Researcher: The target is the ATP-dependent Clp protease adapter protein ClpS from Pseudomonas savastanoi pv. phaseolicola: MHAFSKIRLTFNQDSPQSHEDDAAGIAVQDAKPTLQAPPMYKVVLFNDDYTPMDFVVEVLEVFFNLNRELATKVMLAVHTEGRAVCGLFTRDIAETKAMQVNQYARESQHPLLCEIEKDG

The starting minibinder is: SRKRELRRKIIKYLRGIMWLIENEVDDIDPEEREEILERLQELVDAVAEGRVSEDVLEEAERIREELEPYMNEFLERQFEELKGAVEEYIAQ

Predicted structure:
Amino acid sequence: MHAFSKIRLTFNQDSPQSHEDDAAGIAVQDAKPTLQAPPMYKVVLFNDDYTPMDFVVEVLEVFFNLNRELATKVMLAVHTEGRAVCGLFTRDIAETKAMQVNQYARESQHPLLCEIEKDG
Amino acid sequence: SRKRELRRKIIKYLRGIMWLIENEVDDIDPEEREEILERLQELVDAVAEGRVSEDVLEEAERIREELEPYMNEFLERQFEELKGAVEEYIAQ
């Protein structure tokens, strides 16, 4: 059983309005020109002396959908530079990613820290 | 304190190389892999004890040469960074 399957996914995913009639009414809006891109946020991992490198690779593959090669590259950057960007998302998605990673790390008994930073 | 910071960096590069040998080098003989990992661990121990000298650099270069058939961009980068950090330490 994967540790992340026990985290608070149900709390955030159980919002009754997340995929109902409002979503159907909004689908047409995708055709409108967008004058401004939404602000984006970096999701950042920080190195520590205790989290195994294999765990960091797993996190990158599972939560950021990186293939093995790219996950290894980012993991090495975390390990040697102290921090690395895992991905770029809108604020709500970045916050969710960081929360999920931190919960998974704590459930796996690792101090790995994931935070978001506004891009730009 | 710069020397302590450099020792930490050197150890990180050595451990990165060890991880890559364990996880990203598939076609090496298991006994050869274990022997190289033991030598890398000895370098980690020496550096942690403050024994960072030309001997560390020379052994790292020998290991790099032995890994030439398996070299990839990750290993090459880690060895390059390791060399630079050890050279900076010695120049202090």

Modeller: All structures and outcomes here are computed rather than measured, and real binding may differ.

Researcher: What does R15P do in the binder's first helix?

Modeller: It underperforms the starting design in silico. Arginine and proline both only graze target Met53 and His79, so the cost may come from proline disturbing the helix.

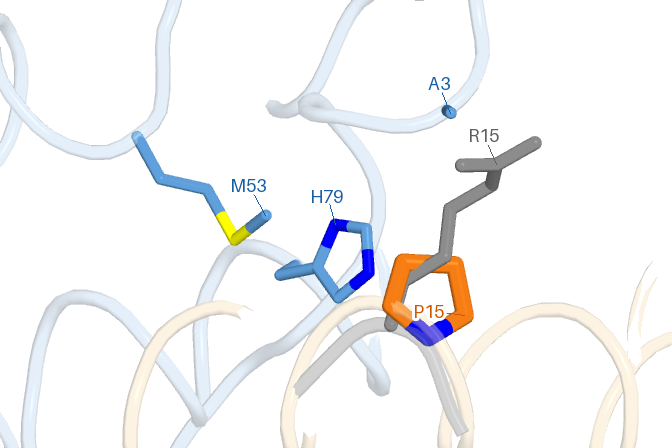
R15P near target Met53 and His79, with the old binder overlaid on the new pose, the old side chain gray, the new one orange and target residues blue. Here and below, any dashes link polar atoms that lie close in one sampled model; some don't hold up in repeat predictions, and the text doesn't count them.

Researcher: And Q78L, in the fourth helix?

Modeller: This mutant underperforms badly in silico. Binder Gln78 only brushes target Thr80, yet with leucine there is no reliably predicted complex. So slight a contact doesn't explain the loss.

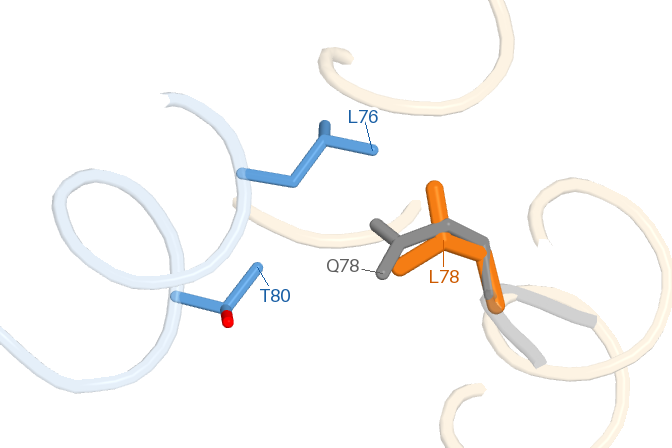
Q78L overlaid on the earlier pose, near target Leu76 and Thr80.

Researcher: What about L20Q?

Modeller: It underperforms by a wide margin in silico. Binder Leu20 rests against target Leu76, and glutamine leaves the binder's placement uncertain. A polar amide probably suits that hydrophobic neighbour poorly.

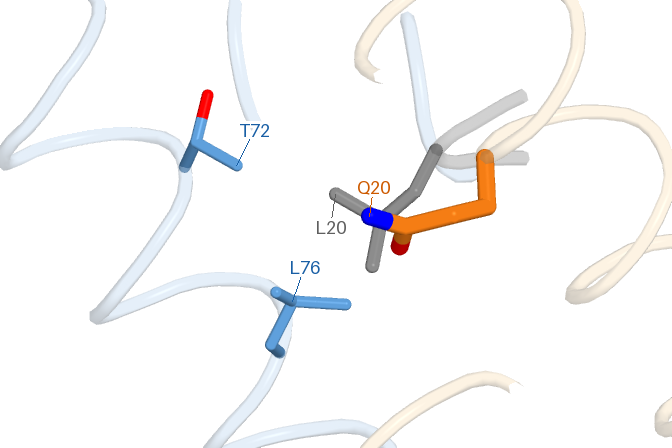
L20Q beside target Thr72 and Leu76.

Researcher: How does R77Q fare?

Modeller: It outperforms the start in silico and becomes the working design. The replacement removes a positive charge from the fourth helix, but neither residue steadily touches the target, so contacts offer no explanation.

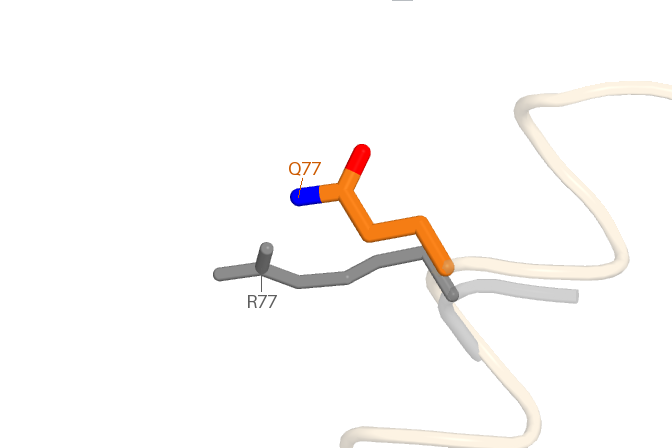
R77Q, with no target residue close enough to draw.

Researcher: What happens with K12Q, L20I and E24V together?

Modeller: In silico, they greatly underperform the working design. Binder Lys12 lies against target His79 with a backbone hydrogen bond, binder Leu20 meets target Leu76, and binder Glu24 forms a salt bridge with target Arg68. The mutant has no dependable placement. Valine cannot keep that bridge, but no single replacement can be blamed.

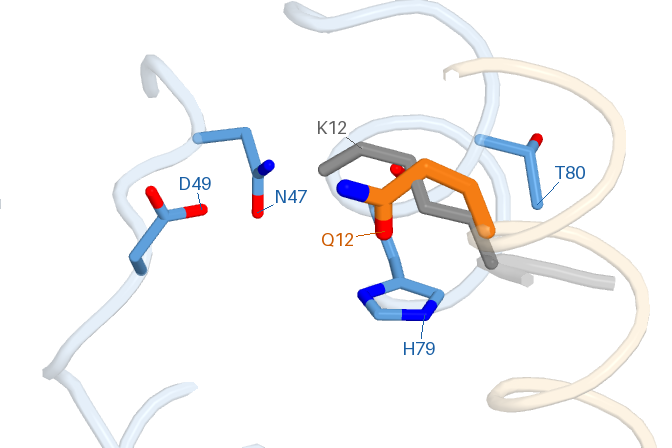
K12Q near target Asp49, His79 and Thr80.

Researcher: What about reversing a charge with R15E?

Modeller: It strongly outperforms in silico and joins R77Q in the working design. Where arginine only grazed target His79, binder Glu15 sits against it and forms a hydrogen bond. Binder Lys12 also gains a salt bridge to target Asp49. The carboxylate plausibly accepts a hydrogen bond from the histidine while helping to position the nearby lysine.

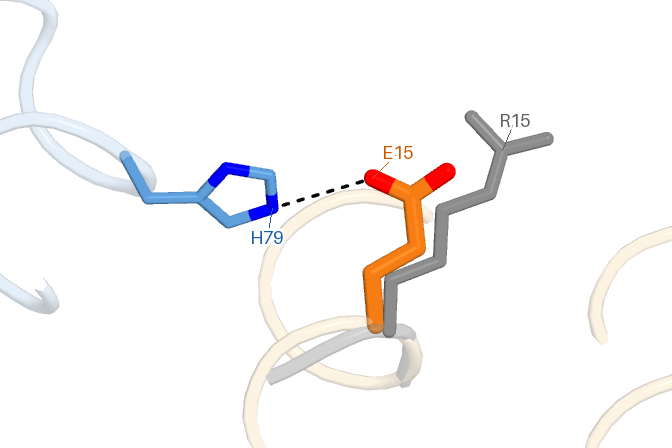
R15E beside target His79.

Researcher: And W19P?

Modeller: The mutant underperforms severely in silico. Binder Trp19 nestles against target Met53, Val57, Thr72 and Met75 and hydrogen-bonds to Asp54. With proline, no convincing complex emerges, probably because the large ring is gone and the helix is strained.

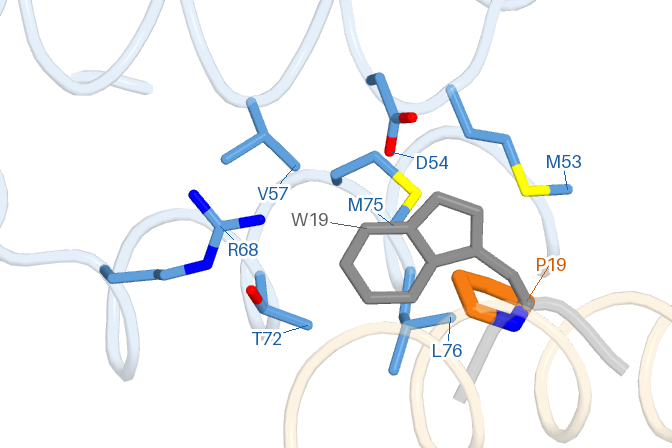
W19P among target Met53, Asp54, Val57, Thr72 and Met75.

Researcher: How do K12E, W19G and F74T do together?

Modeller: They underperform heavily in silico, leaving the binding geometry unresolved. Binder Glu12 would face the like charge of target Asp49, and Gly19 has no side chain to replace tryptophan. Binder Thr74 lacks the ring that lay against target Glu69, Thr72, Lys73 and Leu76. Any of these could contribute.

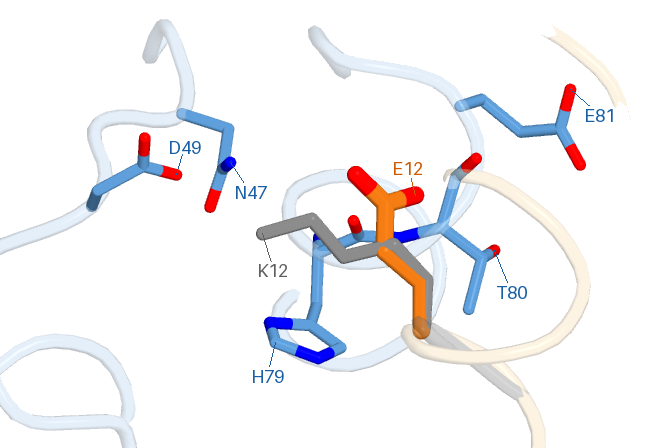
K12E overlaid on the earlier pose, near target Asp49, His79 and Thr80.

Researcher: What does W19Q give?

Modeller: A mutant that greatly underperforms in silico. Of the tryptophan's contacts, binder Gln19 keeps only target Met53, and the hydrogen bond to target Asp54 disappears. Glutamine suits helices, so the missing ring is the likely cause.

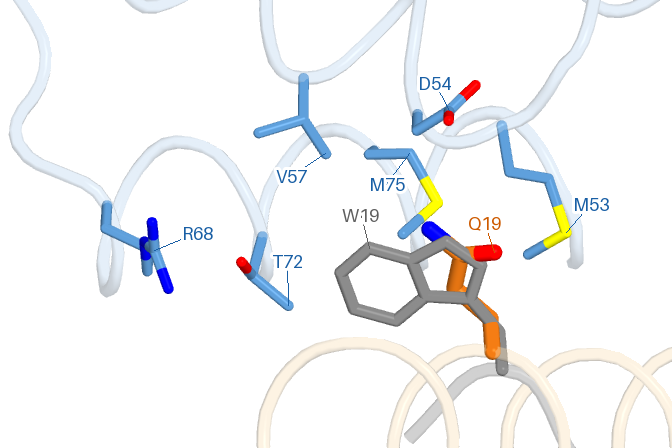
W19Q with target Met53, Asp54, Val57 and Met75.

Researcher: And the shorter side chain of L20V?

Modeller: It comes out about level in silico, so the working design keeps Leu20. Valine hardly reaches target Leu76, while binder Glu73 gains a salt bridge to target Lys73. These changes may offset each other.

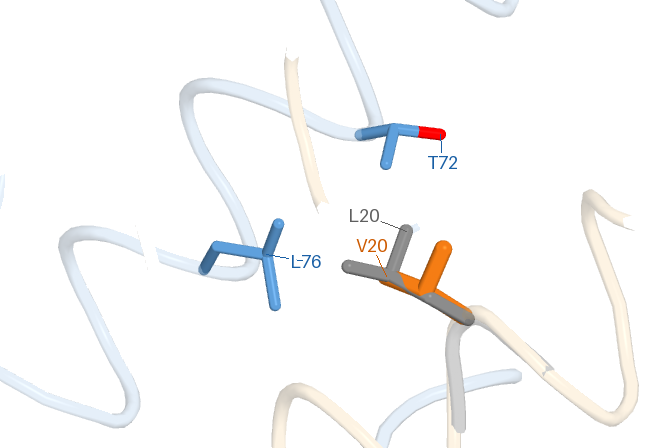
L20V beside target Thr72 and Leu76.

Researcher: What about K12Y, N23S and F74W?

Modeller: That combination underperforms sharply in silico. Binder Tyr12 trades the salt bridge with target Asp49 for a hydrogen bond. Binder Ser23, like asparagine, only skims target Asp54 and Arg68, and binder Trp74 keeps target Glu69, Lys73 and Leu76 but loses Thr72. Lost charge or altered ring fit could matter, but their effects aren't separated.

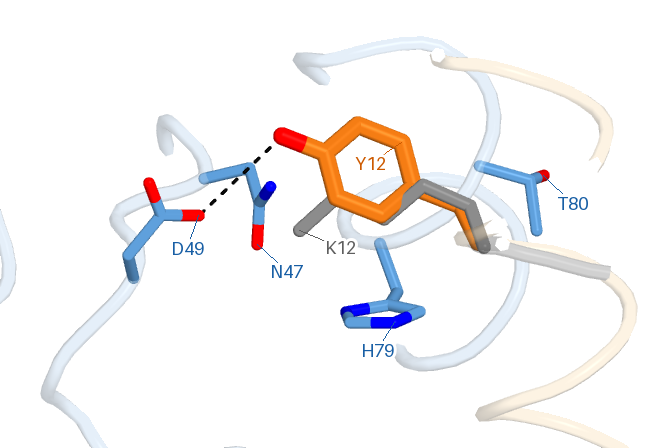
K12Y near target Asp49, His79 and Thr80.

Researcher: How does K12Q do alone?

Modeller: It underperforms in silico. Binder Gln12 stays against target His79 and Thr80 and adds a hydrogen bond to the His79 backbone. That apparently doesn't make up for the lost salt bridge to target Asp49.

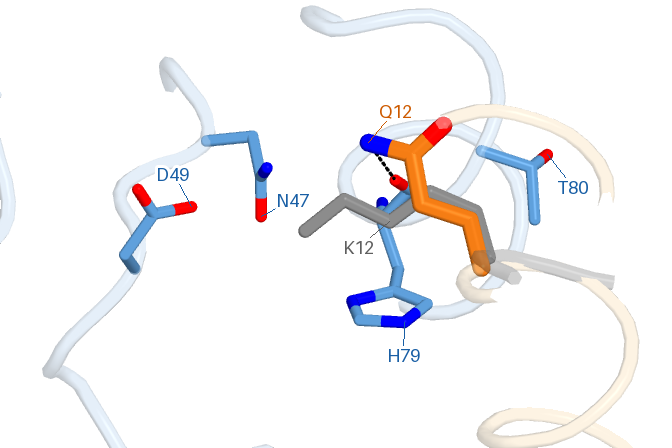
K12Q with target Asn47, Asp49, His79 and Thr80.

Researcher: What comes of I21V, Q78L and E81Q?

Modeller: Together they outperform in silico, and all three enter the working design. Binder Leu78 settles against target Leu76, which glutamine only brushed. Binder Gln81 now just reaches the target's Glu81, and binder position 21 has no steady contact either way. The hydrophobic pairing may help, but Q78L alone did badly in the starting design, so its effect seems to depend on context.

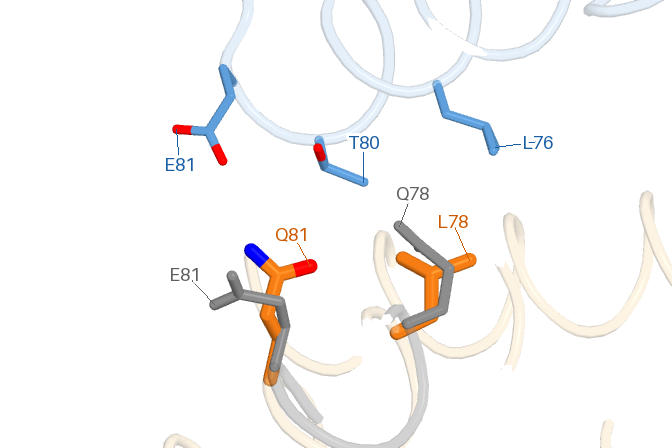
Q78L and E81Q near target Leu76, Thr80 and Glu81.

Researcher: And N23K?

Modeller: It roughly ties in silico and isn't carried forward. Binder Asn23 only skims target Asp54 and Arg68, whereas lysine lies against Asp54 and forms a salt bridge. The cost of shedding water and restraining the lysine may cancel the gain.

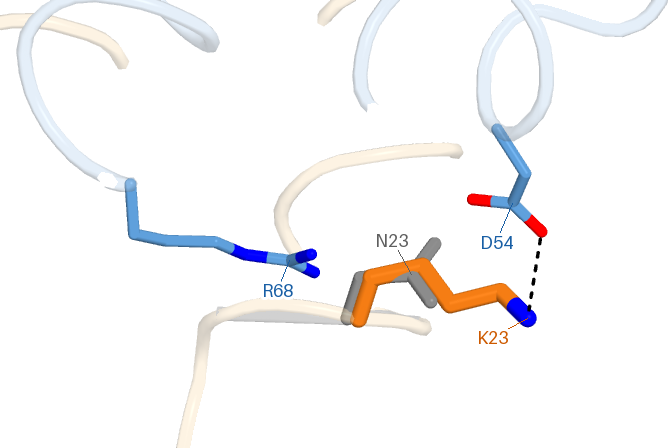
N23K beside target Asp54 and Arg68.

Researcher: What does E15K do?

Modeller: In silico, it underperforms by a large margin. Binder Lys15 loses glutamate's hydrogen bond to target His79 and only grazes that residue and Met53, as arginine did. Binder Lys12 picks up a backbone hydrogen bond to His79 but loses its bridge to target Asp49. This supports the idea that Glu15 and Lys12 work together.

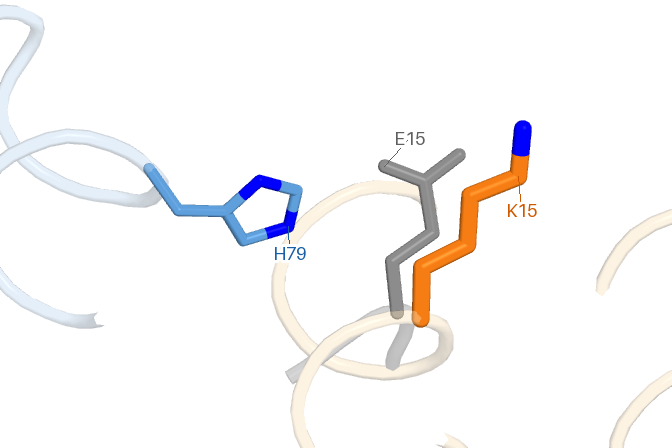
E15K beside target His79.

Researcher: How about W19M?

Modeller: It underperforms severely in silico, with no trustworthy placement. Methionine is hydrophobic, but presumably cannot cover target Met53, Val57, Thr72 and Met75 like tryptophan's flat ring, and its side chain cannot donate a hydrogen bond to target Asp54.

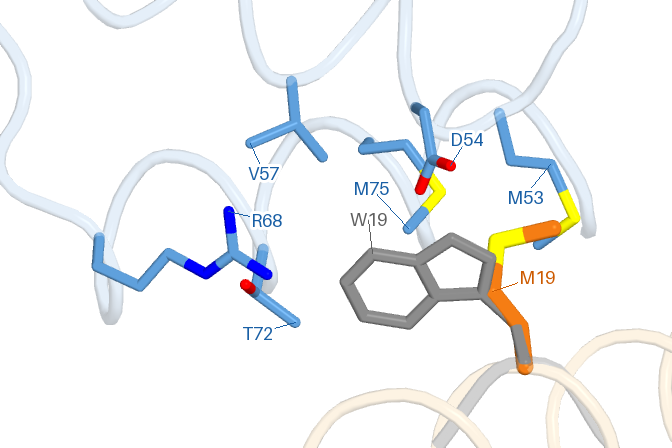
W19M overlaid on the earlier pose, among target Met53, Asp54, Val57 and Met75.

Researcher: And K12L?

Modeller: This mutant greatly underperforms in silico, and how it would sit is unclear. Binder Lys12 lies along target His79 and Thr80 and pairs with Asp49. Leucine is branched and uncharged, so it probably lacks both the reach and the attraction.

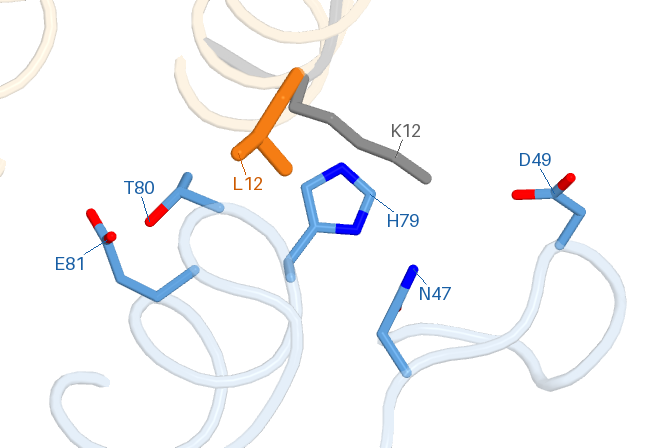
K12L overlaid on the earlier pose, near target Asp49, His79 and Thr80.

Researcher: What about K12M, E15N and E24A?

Modeller: They underperform heavily in silico, with no reliable complex predicted. The replacements remove the binder charges facing target Asp49, His79 and Arg68, respectively. Losing the salt bridges to Asp49 and Arg68 is a plausible cause, though each replacement's share is unknown.

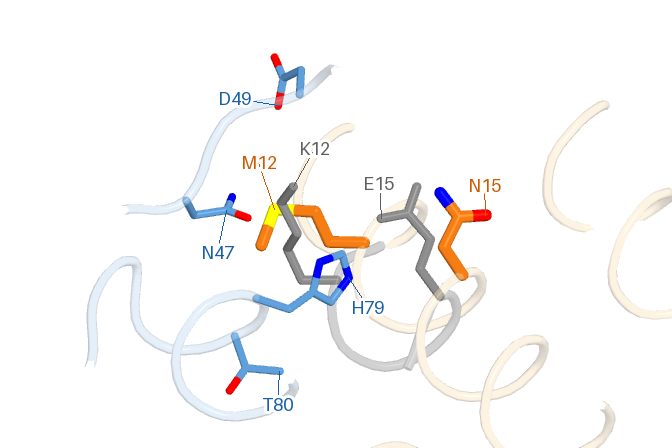
K12M and E15N near target Asp49, His79 and Thr80.

Researcher: Which design is best overall?

Modeller: The one carrying R15E, I21V, R77Q, Q78L and E81Q, which far outperforms the start in silico and has a confidently predicted interface: SRKRELRRKIIKYLEGIMWLVENEVDDIDPEEREEILERLQELVDAVAEGRVSEDVLEEAERIREELEPYMNEFLEQLFEQLKGAVEEYIAQ

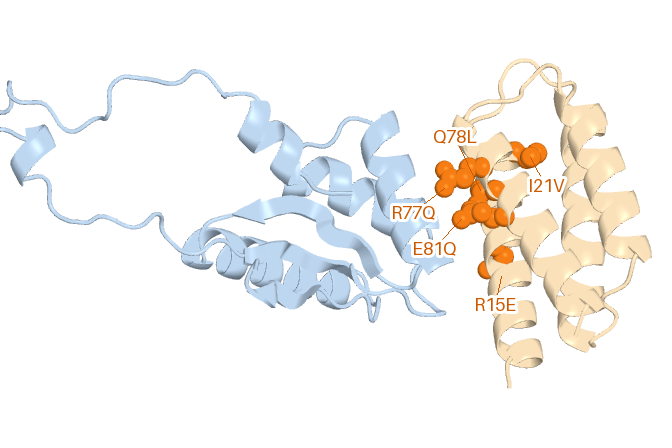
The final complex, with the target pale blue, the binder pale orange and side chains that differ from the start as orange spheres.

Researcher: What does this target want from a binder?

Modeller: The predictions favor tryptophan at binder position 19, covering target Met53, Val57, Thr72 and Met75 and hydrogen-bonding to Asp54. On the same helix, they favor Lys12 for target Asp49 and Glu15 for target His79, plus a hydrophobic residue at 20, leucine or valine, near target Leu76.

The best design also sets binder Tyr13 against target Thr80, binder Glu24 against target Arg68, and binder Phe74 and Leu78 against target Leu76, though no mutant isolates a benefit from these.

The predictions argue against smaller residues at binder position 19, losing the positive charge at 12, a positive charge or proline at 15, and glutamine at 20. An extra salt bridge, as at 23, need not improve predicted binding.